# Interface substitutions in a nanobody against a DUF3221 protein

The target was a DUF3221 domain-containing protein from Eubacteriales.

Target sequence: MKCCSYKKGIIVEINKDISDEFIFITIAEDVNNIYTFVRLVYSNATIILDCEYNEISVEQLDLGDTVFVYHSNIMTMSIPPQTQAYIIEVK

Starting nanobody sequence: EVQLVESGGGLVQPGRSLTLSCAASGSTSNIFLSGWYRQAPGKQRELVAAIILTSELYADSVKGRFTISRDNAKNSIYLQMNSLRPEDTALYYCARFTESGDPKEYWGQGTQVTVSS

In silico complex, binder last:
Amino acid sequence: MKCCSYKKGIIVEINKDISDEFIFITIAEDVNNIYTFVRLVYSNATIILDCEYNEISVEQLDLGDTVFVYHSNIMTMSIPPQTQAYIIEVK
Amino acid sequence: EVQLVESGGGLVQPGRSLTLSCAASGSTSNIFLSGWYRQAPGKQRELVAAIILTSELYADSVKGRFTISRDNAKNSIYLQMNSLRPEDTALYYCARFTESGDPKEYWGQGTQVTVSS
């Protein structure tokens, strides 16, 4: 995707209770440094791939999973910054 | 403003248990992370356990031995440390981070835990 950013991280929080439409997934590049945390917005347009590039459901994500994420260049000015997830690749 | 005060540290023998407490004076809204960090001499401060919104996160080295909990009525968090090992020896800090356009981080002064014969 030409107009997106890339992040690697470990899933530290999955919140399904805020919205019927969105799931919020927090990842951390370094769990010891809160400034490396990013909150991802998962929507019905988000694609989740396993390590063999098969599409899987969001319910198959677990805390502690290592993921590579392609996300929007637009991020909120908060901590953690929040952004739209396009593709989540589970390793 | 919020002040965090840790208690419950001490000297214990390997294999024993200890409970740390962290009481907050004052209140904050929009808490993103409440948790415990530790720093051993000559090492960087590291996360031990945290409550991130509704999820619990543990460092791999303490998973299965340590349990974080929260009592909102007492504005407190706790760390139950079981099966303590000498490598758990550190100064333990309570921390609270808010999420907002002007995020704040609050730290206690720390409580020493020493695991030694």

All structures and outcomes here came from computational prediction rather than laboratory measurement.

## Step 1: Ile52→Val

In the starting nanobody, the first baseline, Ile52 of CDR2 rested against target strand residues Val12 and Glu13. With valine, interaction was predicted to be disfavoured. No reliable binding arrangement emerged; the shorter side chain may have covered the strand less well.

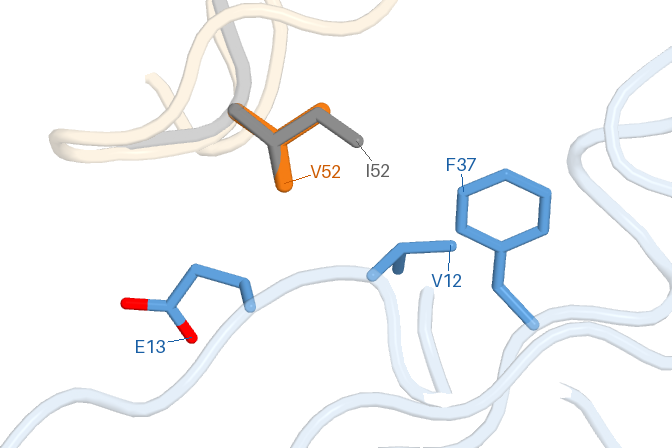
Ile52→Val, with the old side chain gray, the new one orange, and target Val12, Glu13 and Phe37 blue. Dashes in these pictures mark polar contacts in a single prediction; a bond that most other predictions lack is treated as absent in the text.

## Step 2: Leu53→Val/Ser55→Phe

Both original CDR2 residues lay against target Glu13. When the pair of substitutions was modeled, the complex was greatly destabilized. The nanobody could not be placed with confidence. A phenyl ring may have crowded the strand, although neither change was isolated here.

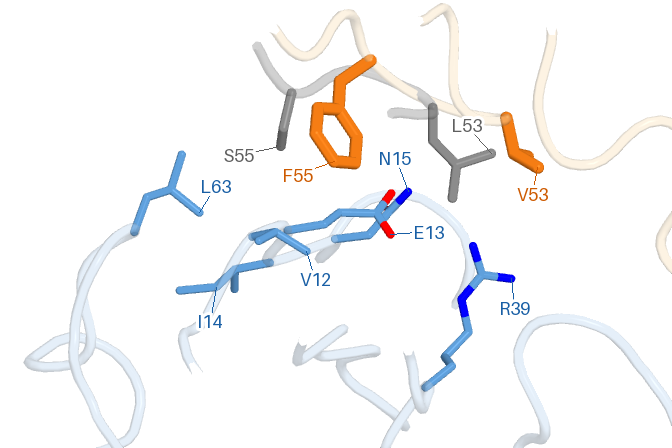
Leu53→Val/Ser55→Phe near target Glu13, Ile14, Asn15 and Leu63.

## Step 3: Glu99→Phe

Glu99 of CDR3 formed a salt bridge with target Arg39. Phenylalanine appeared to impair predicted binding severely. No dependable structure resulted, plausibly because an uncharged ring cannot replace the carboxylate that paired with arginine.

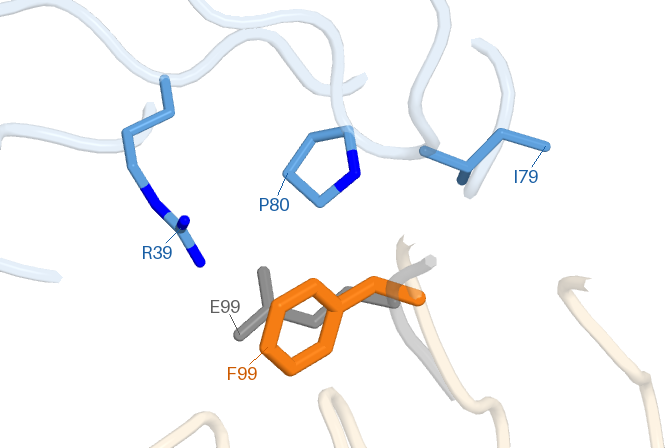
Glu99→Phe laid onto the baseline pose, with target Arg39, Ile79 and Pro80.

## Step 4: Glu56→Val/Gly101→Val

Glu56 of CDR2 grazed target Leu63, and Gly101 of CDR3 grazed target Met77. The predicted consequence was greatly strengthened binding, and this variant became the baseline.

Val56 remained peripheral, whereas Val101 settled against Met77. Binder Ser55 gained contact with Leu63 and a hydrogen bond to the target Ile14 backbone, and binder Ser100 paired backbones with target Ile79. Some contacts with target Val31 and Ile34 disappeared. Valine, more hydrophobic and less flexible than glycine, may have steadied CDR3, but this step did not separate the two substitutions.

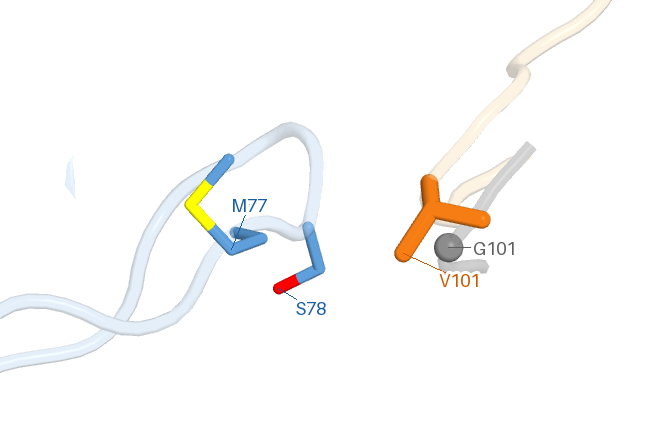
Gly101→Val beside target Met77 and Ser78.

## Step 5: Ile52→Tyr/Val56→Leu/Pro103→Leu

Binder Ile52 contacted target Val12 and Glu13, Val56 skimmed target Leu63, and Pro103 of CDR3 met target Ile79. The combination was predicted to be detrimental to binding and was dropped.

The nanobody docked differently. Tyr52 reached target Ile34 and Pro80 and hydrogen-bonded to Arg39, Leu103 met target Ile74, Gln82 and Thr83, and Leu56 had no lasting partner. The larger residues may have fitted the original arrangement poorly.

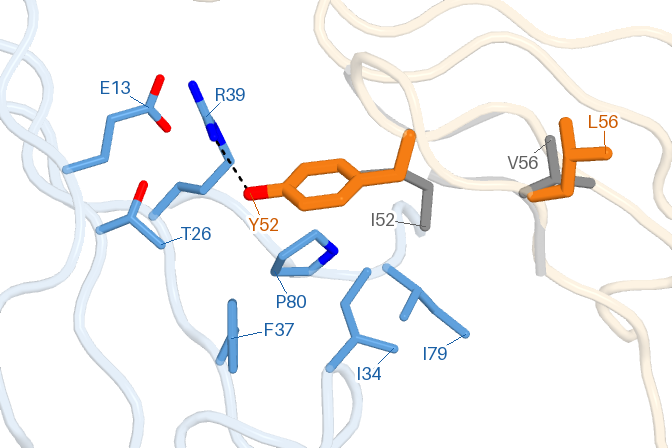
Ile52→Tyr/Val56→Leu near target Ile34, Arg39 and Pro80, with the old binder laid onto the new pose.

## Step 6: Leu53→Val

Binder Leu53 leaned on target Glu13. Valine made the nanobody a better predicted binder and joined the baseline. It kept that contact, while binder Glu99 gained one with target Pro80. A compact, branched residue apparently sufficed here, pointing to Phe55 as the likelier problem in step 2, although the background differed.

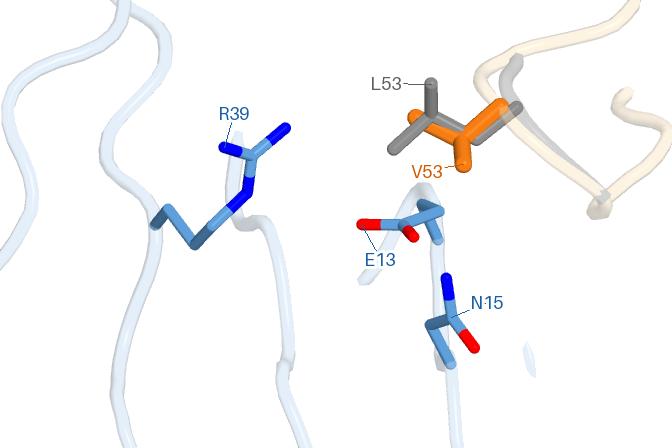
Leu53→Val with target Glu13, Asn15 and Arg39.

## Step 7: Phe32→Leu

Phe32 of CDR1 sat against target Phe37 and Pro80. Under the leucine variant, modeled interaction was disfavoured, so the baseline stood. Leu32 kept both partners and added target Ile34. Among other shifts, binder Glu105 moved to Ile34 and lost its hydrogen bond and packing with target Tyr35, which may have outweighed the gains.

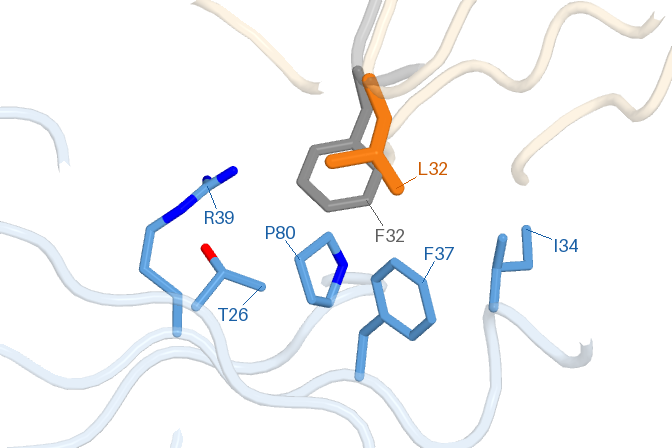
Phe32→Leu among target Ile34, Phe37 and Pro80.

## Step 8: Phe32→Leu/Ile52→Val/Val56→Leu

Binder Phe32 touched target Phe37 and Pro80, Ile52 touched target Val12 and Glu13, and Val56 brushed target Leu63. When the three substitutions were modeled together, the complex was stabilized, and all entered the baseline.

Leu32 again added target Ile34, while positions 52 and 56 kept their contacts. Binder Leu33 reached target Phe37, and framework Tyr37 met target Val31 and hydrogen-bonded to its backbone. Hydrogen bonds from binder Leu47 to target Asn32 and binder Glu105 to target Tyr35 were lost, so the latter loss cannot alone explain step 7. Two of these substitutions had lost singly, suggesting that their effects depended on the surrounding sequence.

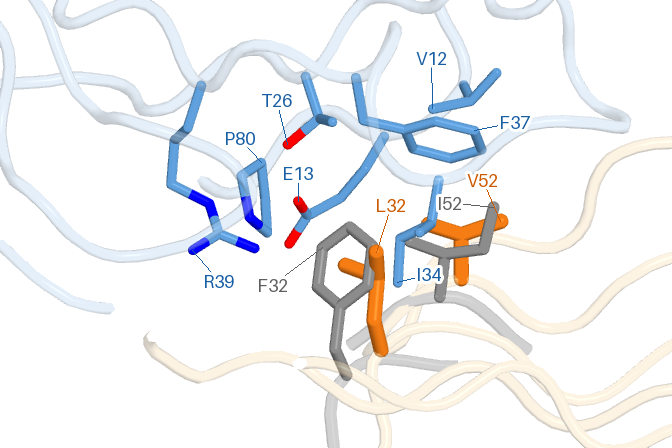
Phe32→Leu/Ile52→Val with target Val12, Glu13, Ile34, Phe37 and Pro80.

## Step 9: Ser55→Arg

Binder Ser55 nestled against target Glu13 and Leu63 and hydrogen-bonded to the Ile14 backbone. In the model, arginine appeared to impair binding severely. The nanobody relocated, with Arg55 touching and hydrogen-bonding to target Asn54. The long side chain probably could not reproduce serine's close approach to the strand.

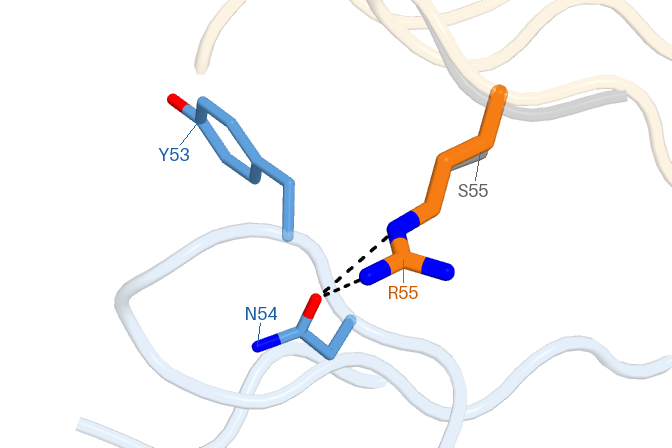
Ser55→Arg near target Tyr53 and Asn54, with the old binder laid onto the new pose.

## Step 10: Val52→Met/Thr98→Tyr/Glu99→Gln

Binder Val52 contacted target Val12 and Glu13. In CDR3, Thr98 skirted target Ile34 and Ile79, while Glu99 paired with target Arg39 and touched Pro80. The computed consequence was weakened binding.

Met52 extended to target Phe37, which binder Leu32 and Leu33 no longer touched, and Tyr98 found no steady partner. Gln99 held Arg39 by a hydrogen bond only. Losing the charge pair or competing for Phe37 could each have contributed.

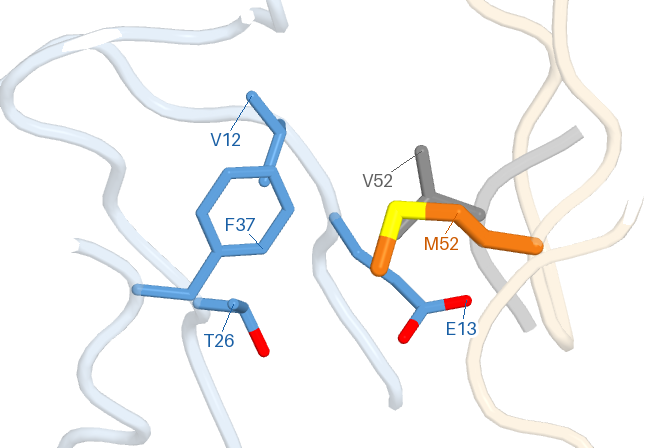
Val52→Met with target Val12, Glu13, Thr26 and Phe37.

## Step 11: Val52→Trp/Ser55→His/Glu99→Phe

Binder Val52 and Ser55 lined the target strand from Val12 to Ile14, and Glu99 bridged to target Arg39. Relative to the baseline, the trio was predicted to be highly detrimental to binding. No trustworthy placement emerged. The rings probably crowded the strand as well as removing the salt bridge.

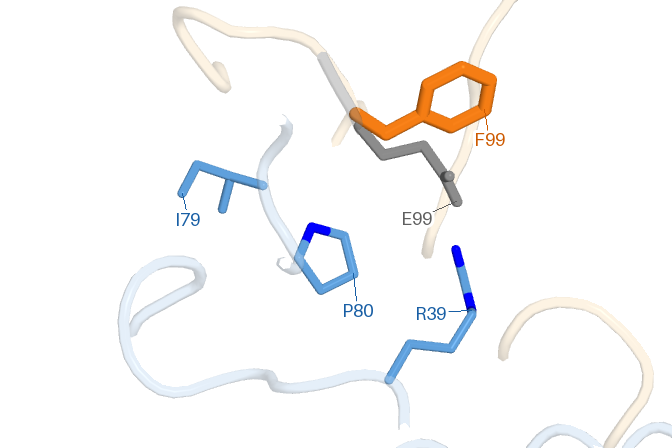
Glu99→Phe in this variant, laid onto the baseline pose beside target Arg39, Ile79 and Pro80.

## Step 12: Phe97→Ile/Glu99→Leu/Ser100→Gln

In CDR3, Phe97 lay against target Asn32, Ile34 and Phe37, Glu99 engaged target Arg39 and Pro80, and the Ser100 backbone hydrogen-bonded to target Ser78 and Ile79. The substitutions made a much poorer predicted binder. Its position was uncertain, but removing both an aromatic surface and the salt bridge plausibly undermined the loop.

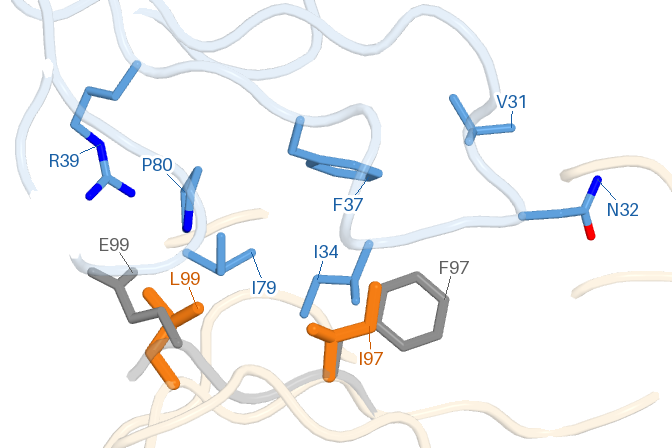
Phe97→Ile/Glu99→Leu laid onto the baseline pose, with target Asn32, Ile34, Phe37 and Arg39.

## Step 13: Val52→Tyr/Glu105→Tyr

Binder Val52 met target Val12 and Glu13, while Glu105 of CDR3 touched target Ile34 and hydrogen-bonded to its backbone. With both tyrosines, predicted interaction was strongly disfavoured.

Tyr105 preserved the Ile34 contacts, but Tyr52 spread onto target Thr26, Ile34 and Phe37. The nanobody shifted, its Leu32 losing target Phe37 and Pro80 and its Leu33 losing Phe37. As with methionine, bulk at position 52 may have displaced CDR1.

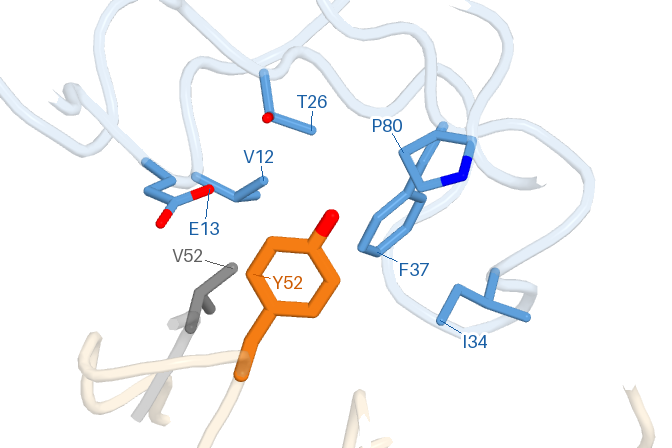
Val52→Tyr with target Val12, Glu13, Thr26, Ile34 and Phe37.

## Step 14: Val52→Ile/Val101→Pro

Binder Val52 adjoined target Val12 and Glu13, and Val101 lightly touched target Met77, Ser78 and Ile79. The modeled complex was greatly destabilized.

Ile52 kept the same partners, whereas Pro101 had no persistent contact. Binder Ser100 gained contacts, but Pro103 lost target Ile34 and Tyr35, and framework Arg45 lost its hydrogen bond to target Asn32. Since earlier baselines had accommodated Ile52, distortion of CDR3 by proline seemed the likelier cause.

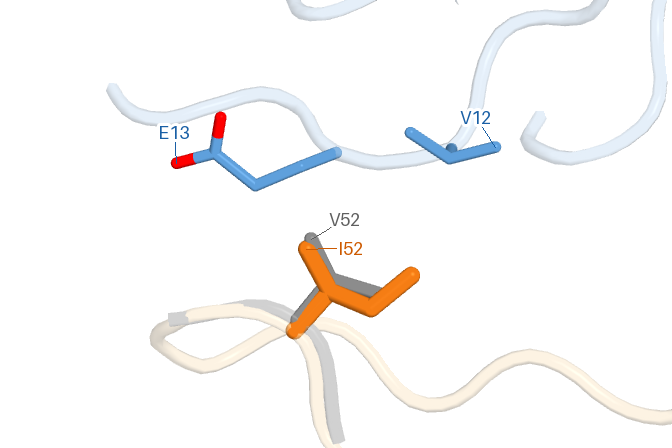
Val52→Ile beside target Val12 and Glu13.

## Step 15: Val53→Arg/Leu57→Thr/Pro103→Ile

In CDR2, Val53 contacted target Glu13 and Leu57 covered target Val12 and Leu63. Binder Pro103 rested on target Ile34, Tyr35 and Ile79. The changes appeared to impair computed binding severely.

The nanobody moved elsewhere: Arg53 hydrogen-bonded to target Tyr53 and Tyr70, Thr57 met target Ile47 and Glu55, and Ile103 met target Cys4, Tyr6 and Tyr70. Disturbing nonpolar contacts in two loops probably made the original site less attractive.

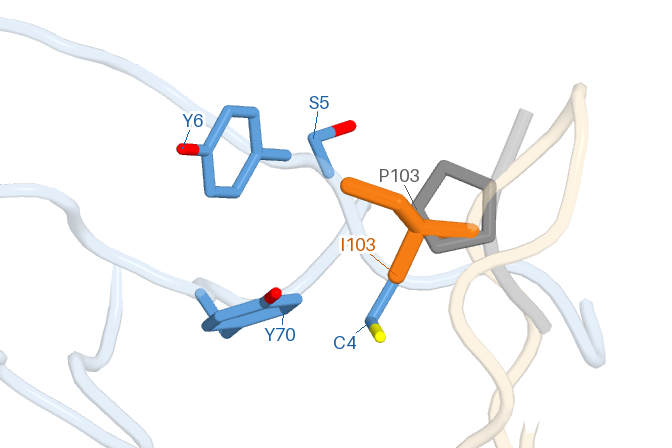
Pro103→Ile near target Cys4, Tyr6 and Tyr70, with the old binder laid onto the new pose.

## Step 16: Val101→Gly

Binder Val101 made only glancing contact with target Met77, Ser78 and Ile79. The predicted consequence of restoring glycine was weakened binding. Gly101 had no stable partner, and the nanobody docked differently. This isolated a contribution from valine, perhaps through restraining CDR3 more than through direct packing.

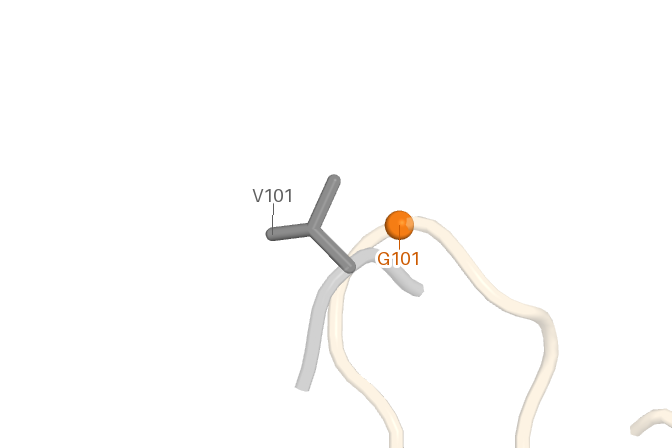
Val101→Gly, with the old binder laid onto the new pose and no target residue near enough to draw.

## The resulting design and the target's preferences

The step 8 variant ranked best overall, with far better predicted binding than the start. It carried Phe32→Leu/Ile52→Val/Leu53→Val/Glu56→Leu/Gly101→Val.

Final sequence: EVQLVESGGGLVQPGRSLTLSCAASGSTSNILLSGWYRQAPGKQRELVAAIVVTSLLYADSVKGRFTISRDNAKNSIYLQMNSLRPEDTALYYCARFTESVDPKEYWGQGTQVTVSS

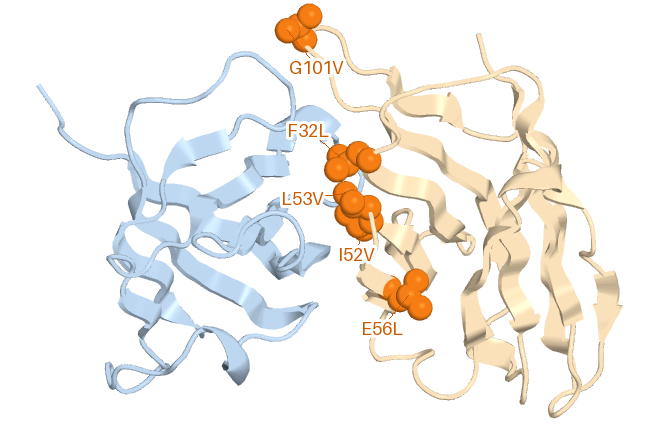
The final complex, with the target pale blue, the binder pale orange, and side chains differing from the start as orange spheres.

In CDR3, the predictions favoured glutamate at 99 opposite target Arg39, backbone pairing between Ser100 and target Ile79, and valine at 101. In CDR2, they favoured compact aliphatic residues at 52 and 53 along target Val12 and Glu13, with a small hydrogen-bonding serine at 55.

Nonpolar contacts completed the best model: binder Leu32, Leu33, Phe97 and Pro103 covered the target patch around Ile34, Phe37, Ile79 and Pro80, and binder Leu57 covered target Val12 and Leu63. Framework Tyr37, Arg45 and Leu47 held the target loop at Val31 and Asn32.

The predictions disfavoured variants with an uncharged residue at 99, bulky residues at 52 or 55, or glycine or proline at 101, although several of these were seen only in combination. Leu32 and Val52 were favoured only when introduced together with Leu56, so the three were best treated as a set.